Designing a minibinder for a Rhizobiaceae response regulator

The binder covers a mostly helical surface of its target, a response regulator from Rhizobiaceae. A valine and an isoleucine form one hydrophobic patch there, a leucine and a phenylalanine form another, and acidic side chains border both.

The target sequence, which may be one domain of the protein, is: MKILIVEDRDDKFEDIALVARPSCPQGSSFHRSTTSVSAIDELGRCPWSLLLLDMSIDIRSGKVNVARGGHANLGGLDIIEYLYLFEVSLPTIIITGFDYFEAARSEERMTELVGLDKIAATAAAKIGKNFLGVVRYQDTGWRDDLQSLIMNWRA

The starting design, a 76-residue minibinder, is: MAYKDMTPAQQKQFDDDMELMKYHLIHARLNAVRIERAMKRWKETGDPEAKKEIIENTESAISHLQELLKVLKGMN

A model of the two together, with the target as the first chain:
């Protein structure tokens, strides 16, 4: 099984990998991407079995006018949209450390705070049955939550 | 000048520029898929929102390619 972990913080990546390696089937290979661009490149190179996606990559640094030449990496939303539009069937677990995210709004120059529930609803709407769930990285039980989602997927 | 002959600072700037061009290219590709889907939906259902979606995604794709070109012209 090939597992892609999208996470730009080394400490978070190691924490996630410590849970994912023993939870996934024996012989699984684990790969890391740190940006949405590199993740989409990897997704296009071969079939993948599971995506562990940190939505927090670059969302806090998002710019109001991303489409107007700012290069804010909105992380997981671009990847979810890629999976949806290119019809990539890939089981996905979202892992995030925040309850709220900054979203750019065109024309208004306003940053809207987006709750985790809305992010989860967007993912479910876009990738349907492939949306396995959300793990809140700051929650005390996040390791058990991630393990449970992975074990349910492999079962 | 070959990438290997650049200084570390020049290599970083080149890599940043390449990633920014890839970002715009990816979004233009997403726009193209949305256009194709909206064209099909318009033909099949007559949905009046399909034409608007085609226009908006076409304008967005043009904007992304223009930004890609600006980055490219500013390199070296």
């Amino acid at each position: 099984m090939k597992i892609l972990i999208v996470e730009d913080r080394d400490d978070k990546f190691e924490d996630i990998a410590l849970v994912a390696r023993p939870s996934c089937p024996q012989g699984s290979s684990f790969h890391r991407s740190t940006t949405s661009v590199s993740a989409i490149d990897e997704l296009g190179r071969c079939p993948w079995s599971l995506l562990l996606l940190d939505m927090s990559i670059d969302i806090r640094s998002g710019k109001v006018n991303v489409a107007r030449g700012g290069h804010a990496n909105l992380g997981g939303l671009d990847i979810i949209e890629y999976l949806y539009l290119f019809e990539v069937s890939l089981p996905t677990i979202i892992i995030t450390g925040f309850d709220y995210f900054e979203a750019a709004r065109s024309e208004e120059r306003m940053t809207e705070l987006v709750g985790l529930d809305k992010i989860a609803a967007t993912a479910a709407a876009k990738i349907g049955k492939n949306f396995l769930g959300v793990v809140r990285y700051q929650d005390t039980g996040w390791r058990d939550d991630l393990q449970s989602l992975i074990m349910n997927w492999r079962a | 000048m070959a990438y290997k002959d650049m200084t570390p600072a020049q290599q970083k700037q080149f890599d940043d520029d390449m990633e920014l061009m890839k970002y715009h290219l990816i979004h233009a590709r997403l726009n193209a898929v949305r256009i194709e889907r909206a064209m099909k939906r318009w033909k099949e259902t007559g949905d009046p929102e399909a034409k608007k979606e085609i226009i908006e995604n076409t304008e967005s794709a043009i904007s992304h390619l223009q930004e890609l070109l600006k980055v490219l012209k500013g390199m070296n």

The binder meets this surface with its first helix, where all replacements lie unless noted. Each step modifies the current lead, meaning the best design so far. Every structure here, and every gain, loss or lack of change, is computed rather than measured.

1. What does K22A+I26L+R37E do to the starting design? Predicted affinity decreases. In the current lead, Lys22 forms a salt bridge with target Asp41, Ile26 rests on target Val37 and Ile40, and Arg37 pairs with target Glu87. The variant cannot be placed reliably, so its contacts are unknown. Glu37 might repel target Glu87, but any of the replacements could be responsible.

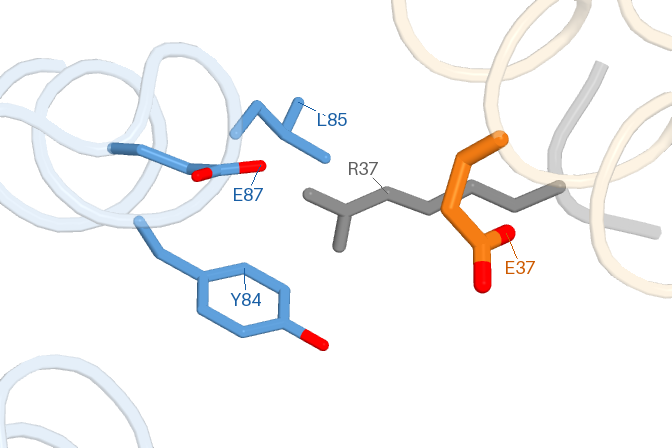
R37E is shown with the old side chain in gray, the new one in orange, and target Tyr84, Leu85 and Glu87 in blue. Throughout, dashed lines are the polar contacts of just the one model drawn; some don't hold up in repeat predictions, and the text doesn't count them.

2. How does H27Y+R34Q fare? It is predicted to impair binding. Binder His27 hydrogen-bonds to target Asp78, while binder Arg34 forms a salt bridge with target Glu81 and touches Leu85. No dependable arrangement emerges for the variant. Glutamine lacks the charge for that bridge, and tyrosine may hold its polar group too far out for the aspartate.

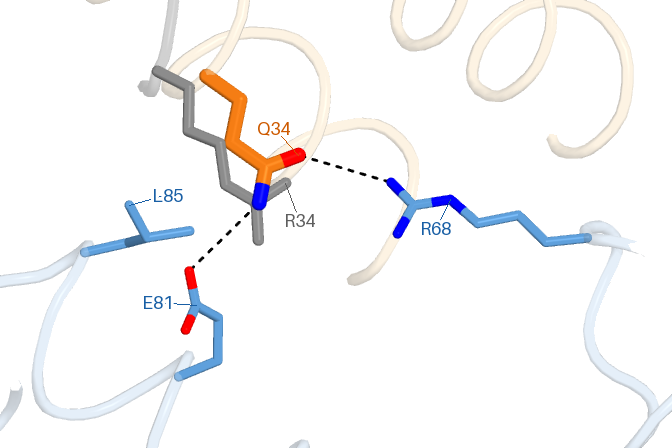
R34Q appears beside target Arg68, Glu81 and Leu85.

3. What follows from E19R+R29L+L30I? The set is predicted to destabilize the complex. Binder Glu19 hydrogen-bonds to target Thr35, binder Arg29 lies against target Phe86, and binder Leu30 covers target Leu85 and Phe86. The new contacts are uncertain, though charge reversal at one end and altered packing at the other could both contribute.

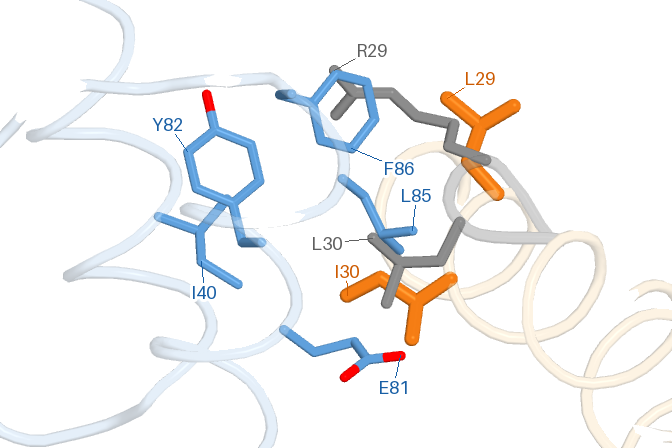
L30I+R29L is drawn with target Ile40, Glu81, Tyr82, Leu85 and Phe86.

4. What is the effect of V33L+R37N+S63N? It is expected to reduce affinity. Binder Val33 sits against target Leu85 and Phe86, and binder Arg37 reaches both Glu87 and the backbone of Tyr84 and Leu85 on the target. Ser63, on the binder's second helix, makes no lasting contact. The variant's position is unresolved, but a short, neutral asparagine probably cannot reproduce the arginine's bonds.

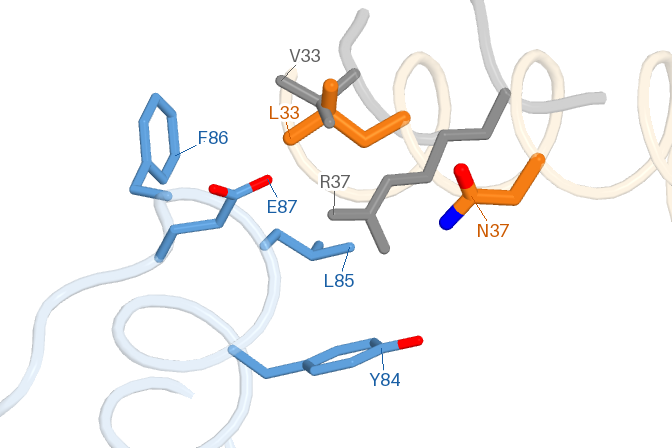
R37N+V33L is shown near target Tyr84, Leu85, Phe86 and Glu87.

5. Which way does E19R+I26R+R29Y move the prediction? Predicted affinity falls. Binder Glu19 and Ile26 both touch target Val37, and binder Arg29 leans on target Phe86. The variant has no trustworthy placement. Putting a charged arginine over the target's hydrophobic Val37 and Ile40 is a plausible cost, although the other replacements may share the blame.

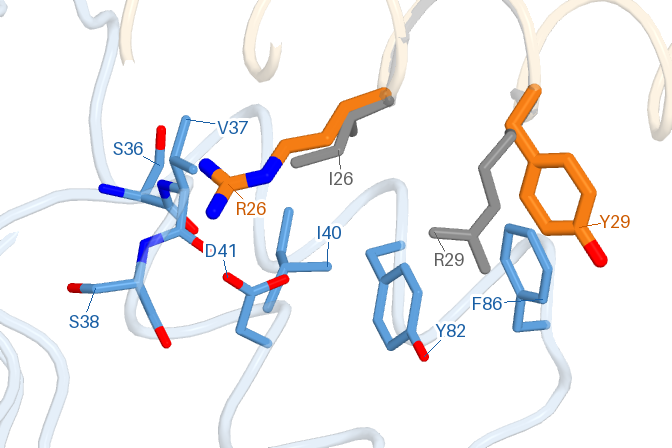
I26R+R29Y is laid onto the earlier design's pose, with target residues including Val37, Ile40, Asp41, Tyr82 and Phe86.

6. What happens with K22M+Y23L+I26V? These replacements are predicted to impair binding. Binder Lys22, Tyr23 and Ile26 gather around target Val37. Where their successors sit remains unclear. All are hydrophobic, yet leucine and valine are smaller than the residues they replace, which suggests that this patch needs a matching shape as well as nonpolar chemistry.

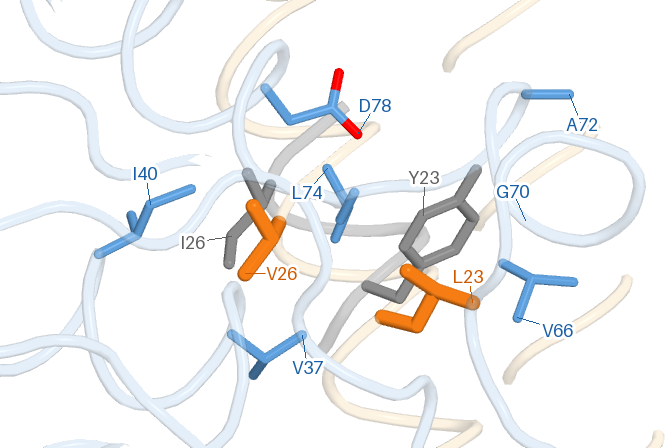
Y23L+I26V appears with target residues including Val37, Ile40, Leu74 and Asp78.

7. How does the complex respond to E19T+L20K+E67Q? The combination is predicted to destabilize it. Neither binder Leu20 nor Glu67, on the second helix, contacts the target consistently in the current lead. Losing the hydrogen bond from binder Glu19 to target Thr35 is one possible cause and the new lysine is another, but the variant's structure is too uncertain to decide.

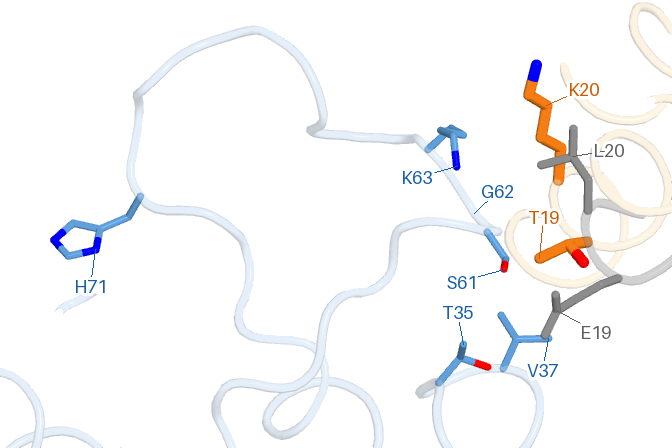
E19T+L20K is drawn with target residues including Thr35, Val37 and Lys63.

8. What does E19I+V33I bring? A decrease in predicted affinity. Isoleucine's side chain cannot make the hydrogen bond that binder Glu19 offers target Thr35, and at binder position 33 it adds bulk where valine meets target Leu85 and Phe86. Either could matter, and no reliable model of this complex is available to separate them.

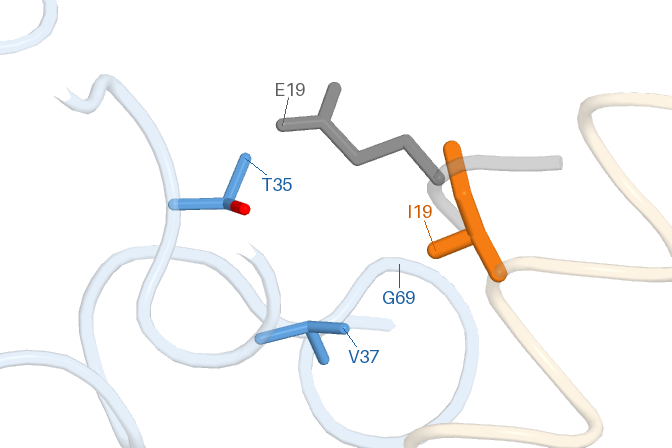
E19I is shown with target Thr35, Val37 and Gly69.

9. Where does H27N+R29V leave the design? The pair is expected to reduce affinity, so the starting design remains the current lead. The variant settles into no clear position. Asparagine may be too short to inherit the bond from binder His27 to target Asp78. Valine, less suited to helices than arginine, may also fall short of target Phe86.

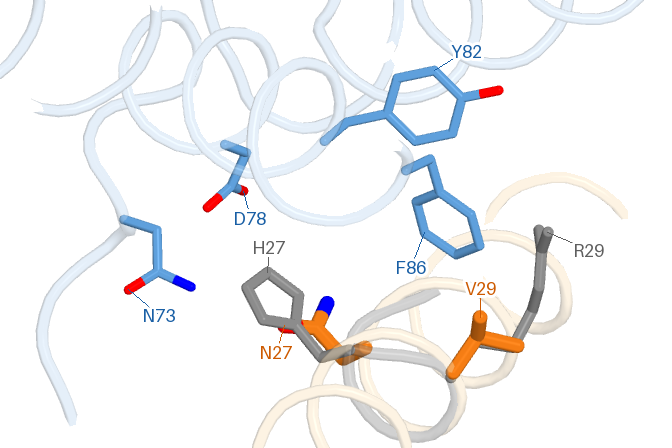
R29V+H27N appears beside target Asn73, Asp78, Tyr82 and Phe86.

10. What comes of L20E+L30F? Predicted affinity increases greatly, and this variant becomes the current lead. Where binder Leu30 meets target Leu85 and Phe86, Phe30 also reaches Glu81 and Tyr82. Binder Glu20 only grazes target Arg60 and Lys63, so the broad aromatic ring is the likelier cause, though it is not tested alone. The gain comes even though binder Lys22 loses its salt bridge to target Asp41 and binder Arg34 its packing against target Glu81.

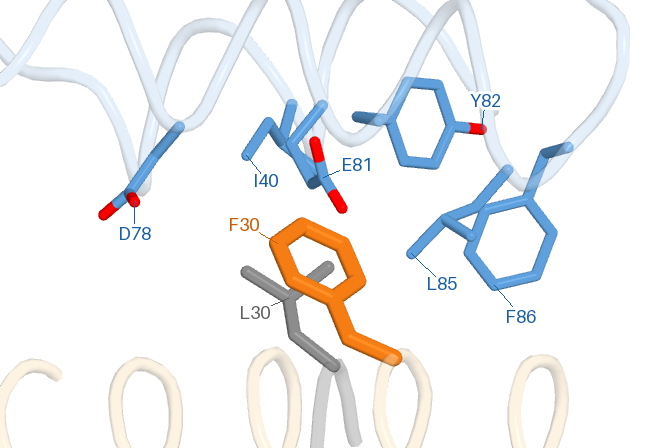
L30F is drawn with target Ile40, Asp78, Glu81, Tyr82, Leu85 and Phe86.

11. How does Y23M+I26L+F30K compare? It is predicted to impair binding severely and is not kept. In the current lead, Tyr23 touches target Val37, Ile59 and Arg60, while binder Ile26 and Phe30 cover the hydrophobic patches. The variant cannot be positioned with confidence. A flexible, charged lysine is probably a poor substitute for the ring against target Tyr82, Leu85 and Phe86, although the other replacements may add to the loss.

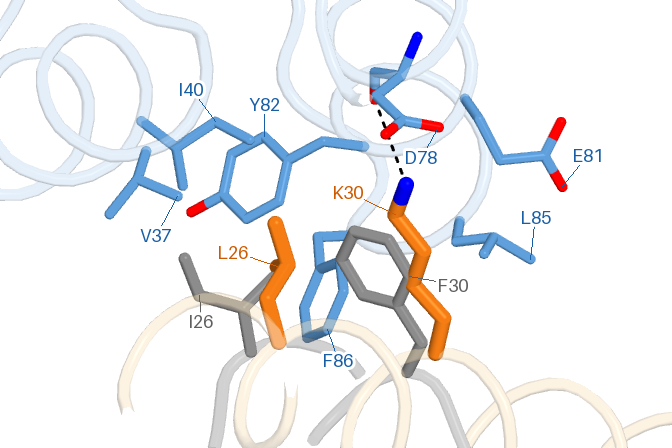
F30K+I26L is shown with target residues including Val37, Ile40, Tyr82, Leu85 and Phe86.

12. What does Q13E+H27Q do? Predicted affinity is essentially unchanged, and the current lead stays. Binder Gln27 keeps the hydrogen bond that His27 makes to target Asp78, presumably because its amide offers a donor at a similar reach. Binder position 13 has no persistent partner as either glutamine or glutamate. Elsewhere, binder Phe30 gains contact with target Asp78, and binder Glu19 leaves target Arg60.

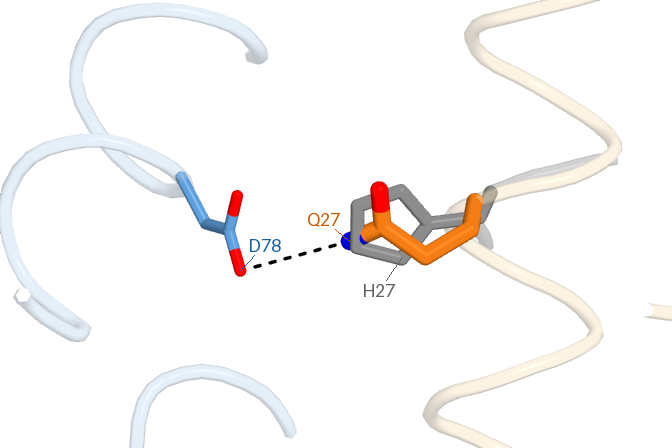
H27Q appears with target Asp78.

13. And what of Q13E+E20L+H27Q? It is predicted to stabilize the complex, and all three replacements pass into the current lead. The restored binder Leu20 nestles against target Lys63 and Val64, whereas Glu20 only brushes that region. Binder Glu13 and Asp17 now form salt bridges with target Lys63, and binder Asp16 lies against it. Binder Gln27 holds target Asp78, while binder Tyr23 trades target Val37 and Ile59 for Ala67. Only E20L separates this variant from step 12, so leucine makes the difference in this background, perhaps by seating the lysine within reach of the acidic side chains.

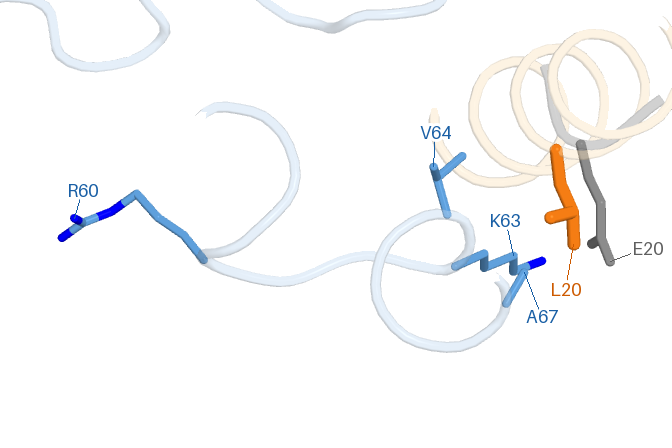
E20L is drawn beside target Arg60, Lys63, Val64 and Ala67.

14. What results from E19Y+L20Y? The pair is expected to reduce affinity and is set aside. Binder Tyr19 touches target Thr35, Val37 and Lys63 but lacks the glutamate's hydrogen bond. Binder Tyr20 merely skims target Lys63, without the leucine's packing on Val64. Binder Asp17 also loses its bridge to target Lys63, and binder Tyr23 parts from target Val64. The rings may be too bulky for this arrangement.

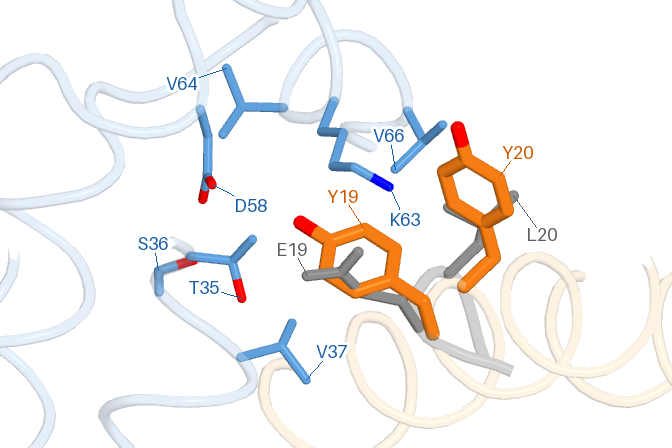
E19Y+L20Y is shown with target residues including Thr35, Val37, Lys63 and Val64.

15. How does E13Y+E19D turn out? Predicted affinity decreases, leaving the current lead in place. Binder Tyr13 gives up the salt bridge to target Lys63 and finds no stable substitute. Binder Asp19 loses the hydrogen bond to target Thr35 and scarcely reaches Val37 and Arg60, suggesting that length matters even when charge is preserved. Binder Asp16 and Leu20 also lose their packing around target Lys63, although binder Tyr23 regains target Ile59.

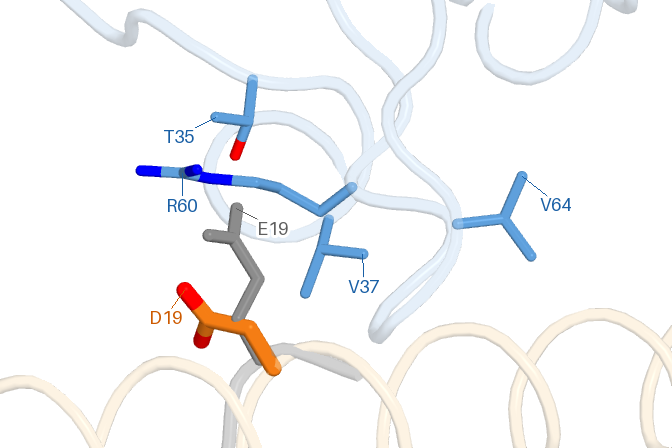
E19D appears near target Thr35, Val37, Arg60 and Val64.

16. What happens under Y23L+Q27F? It is predicted to destabilize the complex and is not carried forward. The binder shifts, and its Leu23 meets target Asn73 and Leu74 instead of the Val64, Ala67 and Arg68 that tyrosine covers. Binder Phe27 touches target Leu74 and Asp78 but cannot supply the glutamine's hydrogen bond. Binder Ile26 also reaches target Leu74, yet the new packing apparently fails to compensate as binder Asp16, Asp17 and Leu20 let go of target Lys63.

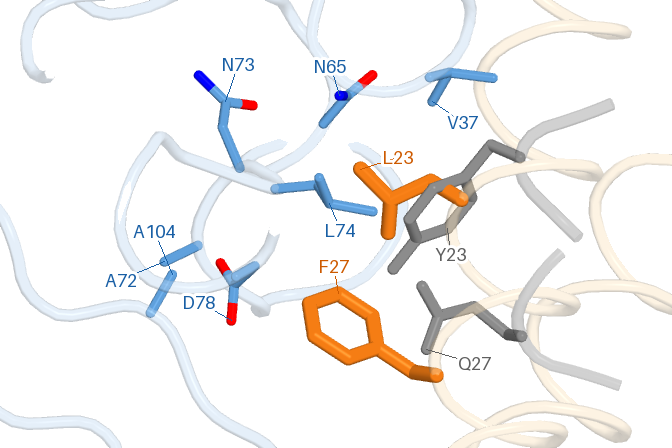
Y23L+Q27F is drawn with target residues including Val37, Asn73, Leu74 and Asp78.

The best design overall comes from step 13. It differs from the start by Q13E+H27Q+L30F, has a confidently modelled interface, and is expected to have greatly enhanced affinity.

Its sequence is: MAYKDMTPAQQKEFDDDMELMKYHLIQARFNAVRIERAMKRWKETGDPEAKKEIIENTESAISHLQELLKVLKGMN

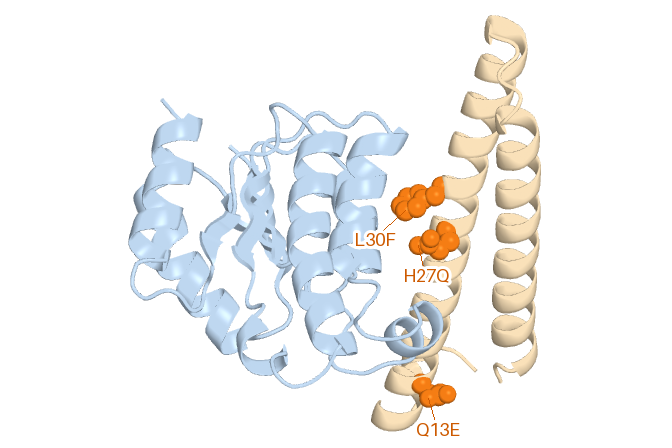
The whole final complex is shown with the target in pale blue, the binder in pale orange, and the side chains that differ from the start as orange spheres.

The predictions favor a helix with a hydrophobic center and polar partners of suitable length around it. At binder position 30 they favor phenylalanine, spread across target Tyr82, Leu85, Phe86 and their neighbors. It is the likeliest source of the largest gain, since the accompanying L20E is later reversed. Binder Ile26 covers target Val37 and Ile40, binder Arg29 and Val33 flank target Phe86, and binder Leu20 and Tyr23 extend the packing to target Val64.

Around that center, they favor acidic residues at binder positions 13 and 17 for target Lys63, glutamate at 19 for target Thr35, and glutamine or histidine at 27 for target Asp78. Arginines at binder positions 34 and 37 suit target Glu81 and Glu87.

The choices to avoid are less certain because they come in combinations. On the binder, the predictions argue against positive charge at 26 or 30, smaller side chains at 23, tyrosine at 20, tyrosine or phenylalanine at 27, and replacing Glu19 or the interface arginines.